# An antibody Fv against holo-[acyl-carrier-protein] synthase

We began with an antibody Fv modelled on holo-[acyl-carrier-protein] synthase. All structures and binding outcomes here were computed, not measured.

Target: MIIGIGSDLCDIRRIEKSLERFGDRFTHKVFTETERTRSERKPDRASSYAKRFAAKEACSKALGTGLKRGVHLAGMGVVNLPSGQPTMALTGGALERLKAMVPEGMEPVIHLSLTDDHPYAQAFVIIEALPKR

Starting design: VH: EVQLQESGPSLVKPSQTLSLTCSVTGDSVTSEFWSWIRKFPGNKLEYMGYIEDDGSTTYHPSLKSRISITRDTSKNQYYLQLNSVTTEDTATYYCARGGNIYWGQGTSVTVSS VL: DIVLTQSPATLSVTPGDSVSLSCRASQSVGSSLHWYQQKSHESPRLLIKYASTRLSGIPSRFSGSGSGTDFTLSINSVETEDFGMYFCQQSRKMPLTFGGGTKLEIK

Numbering runs sequentially along each chain. The heavy chain lay over the target's helical Arg38 and Arg41 and the loop of Lys42, Pro43 and Asp44. The light chain reached target Arg45, His118 and the helix bearing Glu16 and Glu20. Each design was compared with the best so far, the parent.

## 1. Heavy-chain E32W

Built from the starting design, this variant was predicted to be the stronger binder, and became the parent. In CDR-H1, Glu32 had formed a salt bridge with target Arg41, whereas tryptophan simply rested against it. An indole suits arginine's flat, charged end, which may have outweighed losing that bridge and contacts with target Pro43, Asp44 and Lys51.

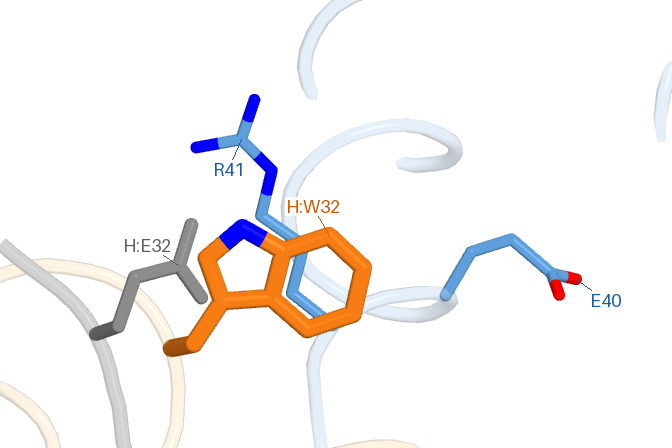
Heavy-chain E32W near target Glu40 and Arg41, with the old binder laid onto the new pose, the old side chain gray, the new orange and target residues blue. Each close-up shows one of several predicted models, with close polar atoms joined by dashes; some don't hold up in repeat predictions, and the text doesn't count them.

## 2. Light-chain G30Y/L96I

The modelled hold on the target was much stronger, and we kept both substitutions. In CDR-L1, Gly30 had only grazed target Glu20, while tyrosine lay across Glu16, Lys17 and Glu20. The backbone of light-chain Gly68 also gained a hydrogen bond to that Glu20. CDR-L3 position 96 made no consistent contact either way, so tyrosine was the likelier contributor, though not tested alone.

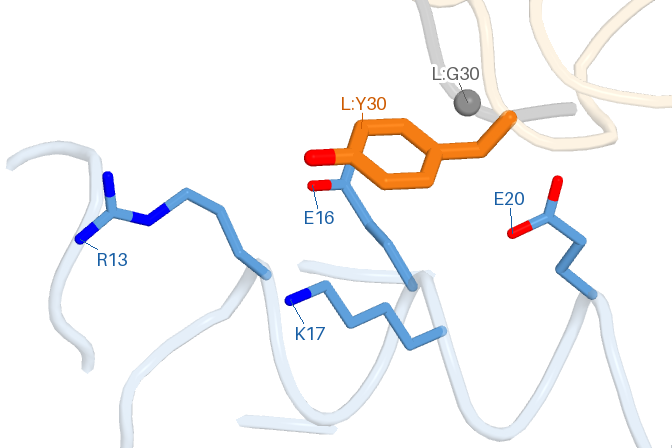
Light-chain G30Y with target Arg13, Glu16, Lys17 and Glu20.

## 3. Heavy-chain E52Y/light-chain R92A

This design showed a predicted loss in affinity. In CDR-H2, tyrosine still touched target Lys42 but lacked glutamate's salt bridge to it. In CDR-L3, alanine gave up arginine's bridge to target Glu16. New light-chain hydrogen bonds from Ser32 and Ser91 apparently did not compensate.

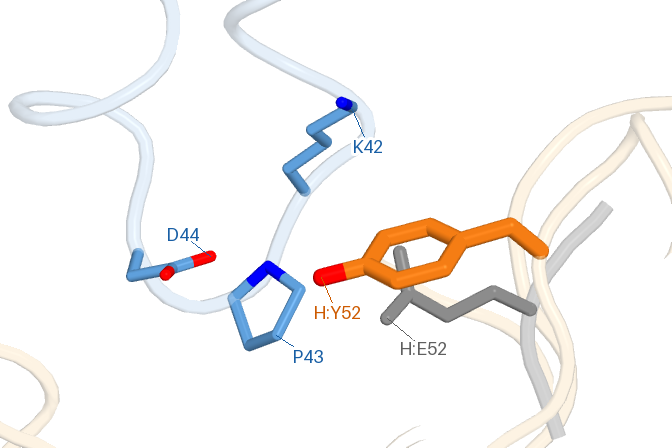
Heavy-chain E52Y with target Lys42, Pro43 and Asp44.

## 4. Heavy-chain W32E/Y50V

In the model, this behaved as a severely compromised binder. It removed the tryptophan against target Arg41 and the CDR-H2 tyrosine against target Pro43. The variant could not be placed reliably, so its contacts were unknown, and neither substitution could be singled out.

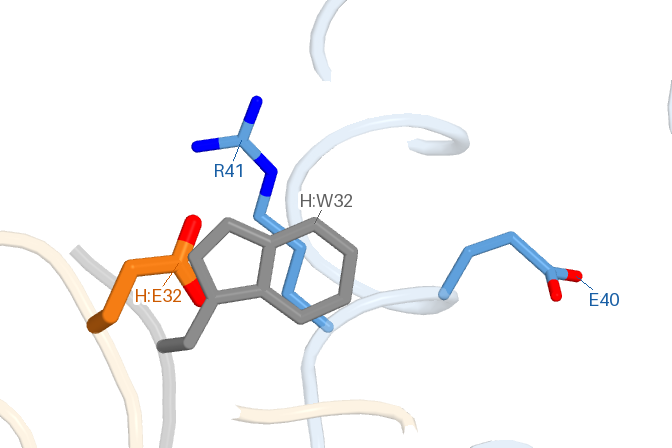
Heavy-chain W32E near target Glu40 and Arg41, with the variant laid onto the earlier design's pose.

## 5. Heavy-chain F33S/light-chain I96L

Binding was expected to be poorer. Phe33 in CDR-H1 had covered target Arg41, Lys42 and Pro43, which serine merely brushed. Light-chain Leu96 only skimmed that proline, and the Gly68 bond to target Glu20 disappeared. In this combination, the ring's lost contact seemed to go unreplaced.

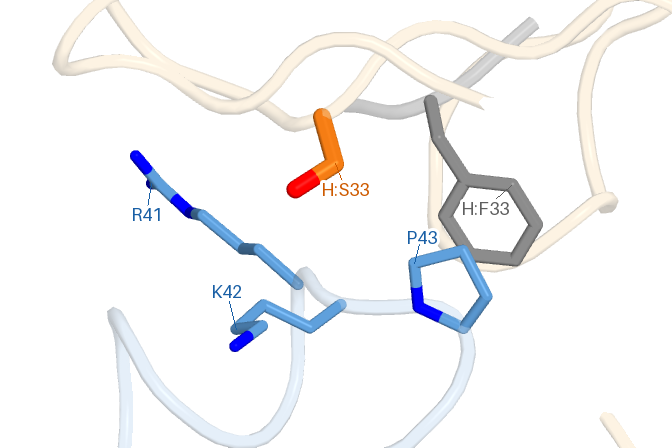
Heavy-chain F33S with target Arg41, Lys42 and Pro43.

## 6. Light-chain Y50W/R92Q

The computed consequence was weakened binding. In CDR-L2, tryptophan leaned on target Arg45 as tyrosine had. At position 92, glutamine turned the salt bridge with target Glu16 into a hydrogen bond. Either the extra bulk or the altered pairing could have been responsible.

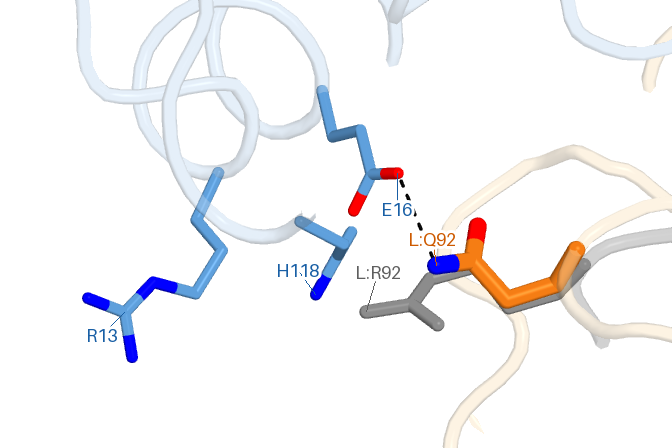
Light-chain R92Q with target Arg13, Glu16 and His118.

## 7. Heavy-chain F33S/light-chain R92T

This variant was the stronger binder by prediction, and became the parent. This time heavy-chain Ser33 hydrogen-bonded to the backbone of target Arg41, while light-chain Thr92 replaced the Glu16 salt bridge with a hydrogen bond. Heavy-chain Tyr47 regained target Pro43, and its neighbour Tyr50 reached target Lys42 and Asp44, though some contacts elsewhere vanished.

F33S had also appeared in design 5, so its value may depend on its companions. Perhaps these smaller side chains together let the target loop settle closer.

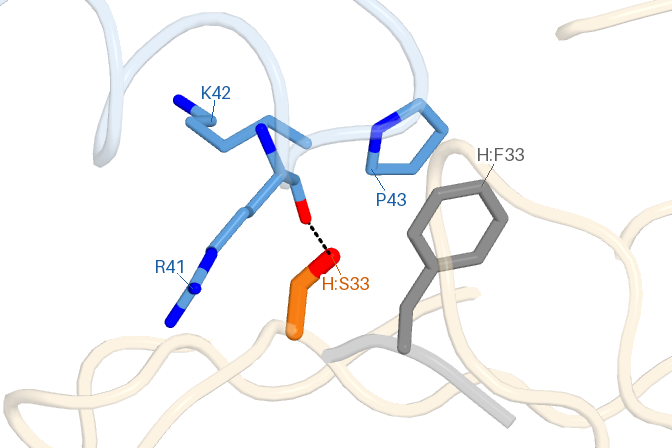
Heavy-chain F33S with target Arg41, Lys42 and Pro43.

## 8. Light-chain Y30N

The predicted hold was far weaker. The parent's tyrosine spanned target Arg13, Glu16, Lys17 and Glu20, but asparagine reached only Glu16. This lone substitution suggested that a broad side chain mattered here, since even charged residues offer long carbon stems for a ring to cover.

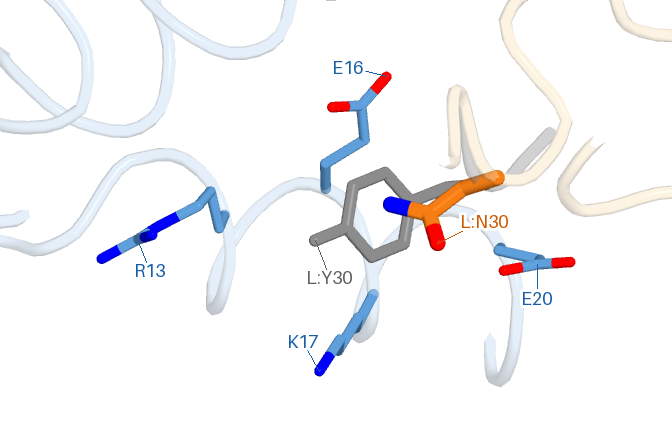
Light-chain Y30N with target Arg13, Glu16, Lys17 and Glu20.

## 9. Heavy-chain S31F/light-chain T92S

Affinity was computed to fall below the parent's. CDR-H1 position 31 kept its backbone hydrogen bond to target Arg41, and light-chain Ser92 bonded to target Glu16 as threonine had. The contacts did not explain the loss.

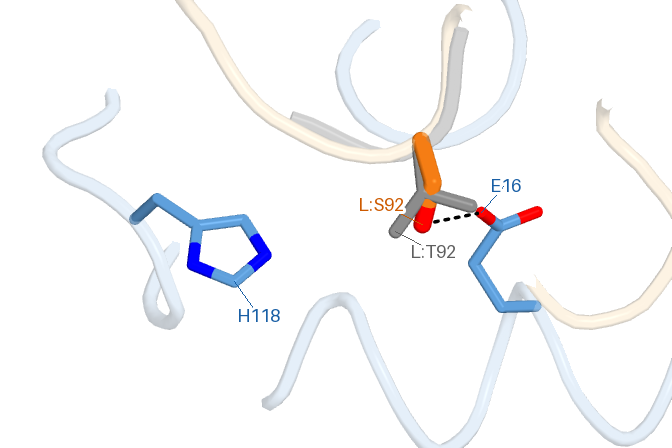
Light-chain T92S with target Glu16 and His118.

## 10. Light-chain Y30L

This was modelled as a badly compromised binder. Leucine retained target Glu16 and Lys17 but lost Arg13 and Glu20. New contacts elsewhere, including a bridge from heavy-chain Glu52 to target Arg38, did not rescue it. Hydrophobicity alone apparently could not replace tyrosine's reach and flat face.

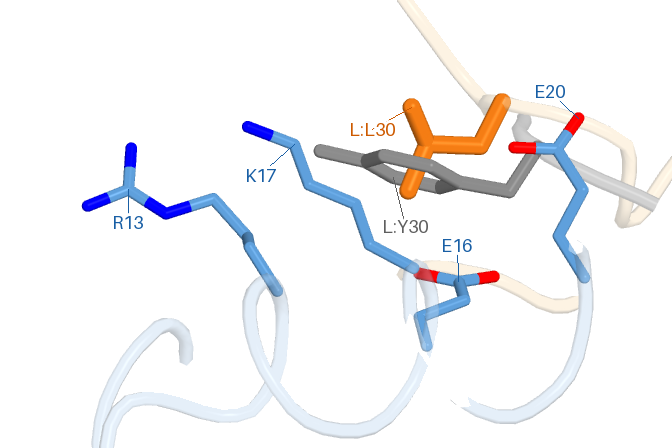
Light-chain Y30L with target Arg13, Glu16, Lys17 and Glu20.

## 11. Heavy-chain G99D/light-chain K93E

Binding was predicted to be better, and both substitutions went forward. In CDR-L3, lysine had rested against target His118; glutamate kept that contact and added a hydrogen bond. In CDR-H3, Asp99 stayed peripheral to target Glu40 and Arg41, while heavy-chain Ser33 gained contact with target Lys42. The histidine bond was a plausible cause, although added negative charge near this largely basic surface might also have helped.

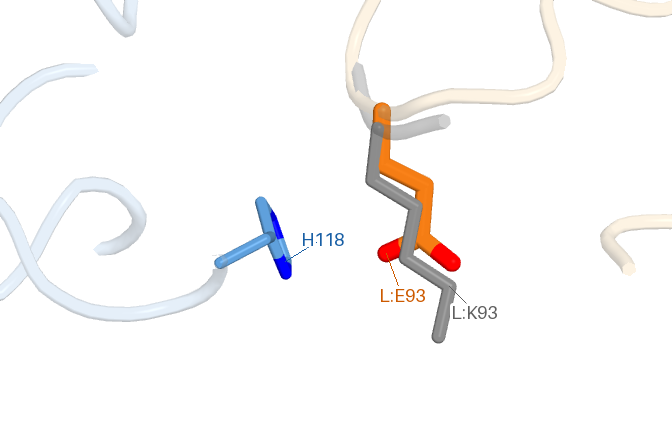
Light-chain K93E with target His118.

## 12. Heavy-chain Y50H/light-chain T92K

The expected result was weakened binding. Histidine kept target Pro43 but lost tyrosine's contact with Lys42 and hydrogen bond to Asp44. Lysine, despite its complementary charge, lost threonine's bond to target Glu16. Bonds from heavy-chain Ser33 and light-chain Ser91 to the target backbone also went, suggesting a looser fit overall.

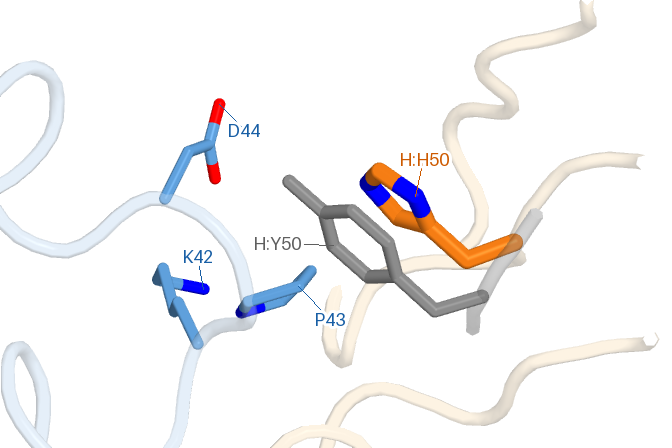
Heavy-chain Y50H with target Lys42, Pro43 and Asp44.

## 13. Heavy-chain D99H/light-chain Y50E

This variant was computed to be the weaker binder. Heavy-chain His99 gained a hydrogen bond to the backbone of target Glu40, and light-chain Glu50 replaced tyrosine's hydrogen bond to target Arg45 with a salt bridge. Heavy-chain Ser33 lost target Lys42. The new bonds looked favorable, so the contacts left this result largely unexplained.

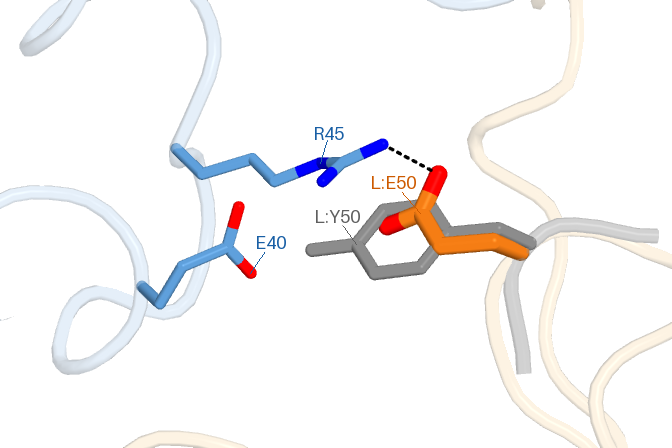
Light-chain Y50E with target Glu40 and Arg45.

## 14. Heavy-chain S31K/light-chain T92H

The modelled hold was weaker. Heavy-chain Lys31 preserved the backbone bond to target Arg41. Light-chain His92 kept the bond to target Glu16 and also pressed against it and His118, while heavy-chain Tyr50 lost its packing with target Asp44. Placing lysine near arginine may have been unfavorable, but the contacts gave no clear answer.

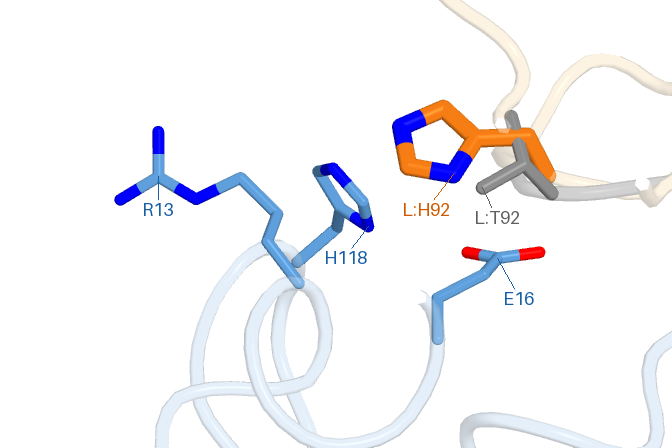
Light-chain T92H with target Arg13, Glu16 and His118.

## 15. Light-chain Y30E/I96R

This design showed a large predicted loss in affinity. Glu30 lost target Arg13 and brought negative charge close to target Glu20. Arg96 exchanged isoleucine's contact with target Pro43 for a salt bridge to Asp44. Heavy-chain Glu52 and Asp53 gained bridges, while Ser33 lost its main-chain bond to target Arg41. Given designs 8 and 10, removing the tyrosine probably explained much of the decline.

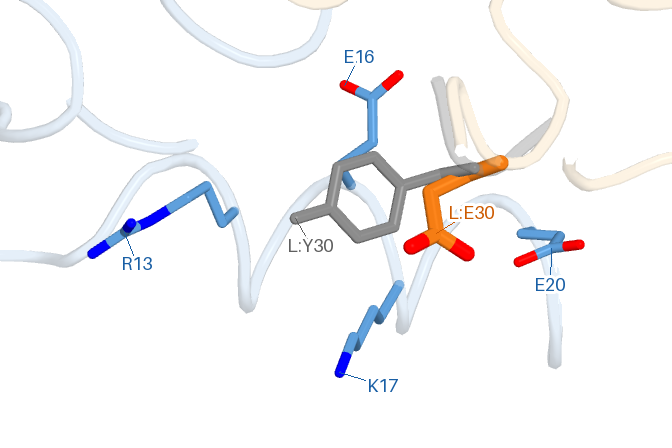
Light-chain Y30E with target Arg13, Glu16, Lys17 and Glu20.

## What this target wants

Design 11 was the best overall, carrying heavy-chain E32W/F33S/G99D and light-chain G30Y/R92T/K93E/L96I. It was predicted to bind far better than the start, with a confidently modelled interface.

Final design: VH: EVQLQESGPSLVKPSQTLSLTCSVTGDSVTSWSWSWIRKFPGNKLEYMGYIEDDGSTTYHPSLKSRISITRDTSKNQYYLQLNSVTTEDTATYYCARGDNIYWGQGTSVTVSS VL: DIVLTQSPATLSVTPGDSVSLSCRASQSVYSSLHWYQQKSHESPRLLIKYASTRLSGIPSRFSGSGSGTDFTLSINSVETEDFGMYFCQQSTEMPITFGGGTKLEIK

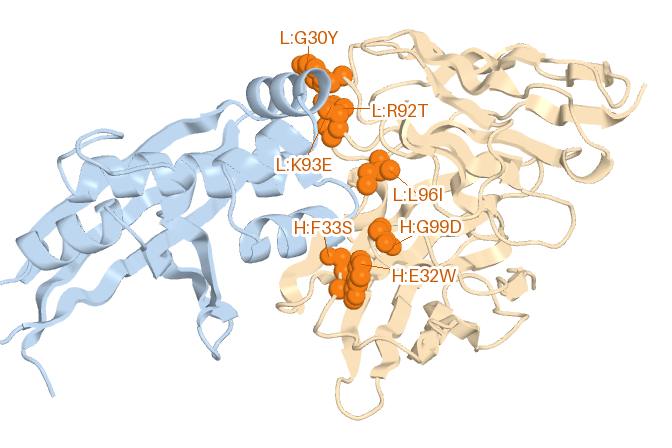
The whole final complex, with the target pale blue, the binder pale orange and side chains that differ from the start as orange spheres.

The predictions most clearly favored aromatic side chains at two sites: light-chain Tyr30 across the target helix from Arg13 to Glu20, and heavy-chain Trp32 against target Arg41.

Evidence elsewhere came from paired substitutions and retained contacts. On the heavy chain, it favored small, polar Ser33 at the target's Arg41 backbone, Tyr50 along the Lys42–Asp44 loop, and acidic residues at 52 to 54 facing target Lys42 and Arg38. On the light chain, it favored Tyr50 at target Arg45, compact Thr92 bonding to Glu16, acidic Glu93 at His118, and hydrophobic Ile96 against Pro43.

The predictions argued against smaller or acidic replacements for light-chain Tyr30 and, less directly, against replacing either Tyr50 or enlarging heavy-chain Ser31. They also discouraged chasing salt bridges for their own sake, since designs that added them often fared worse in the model.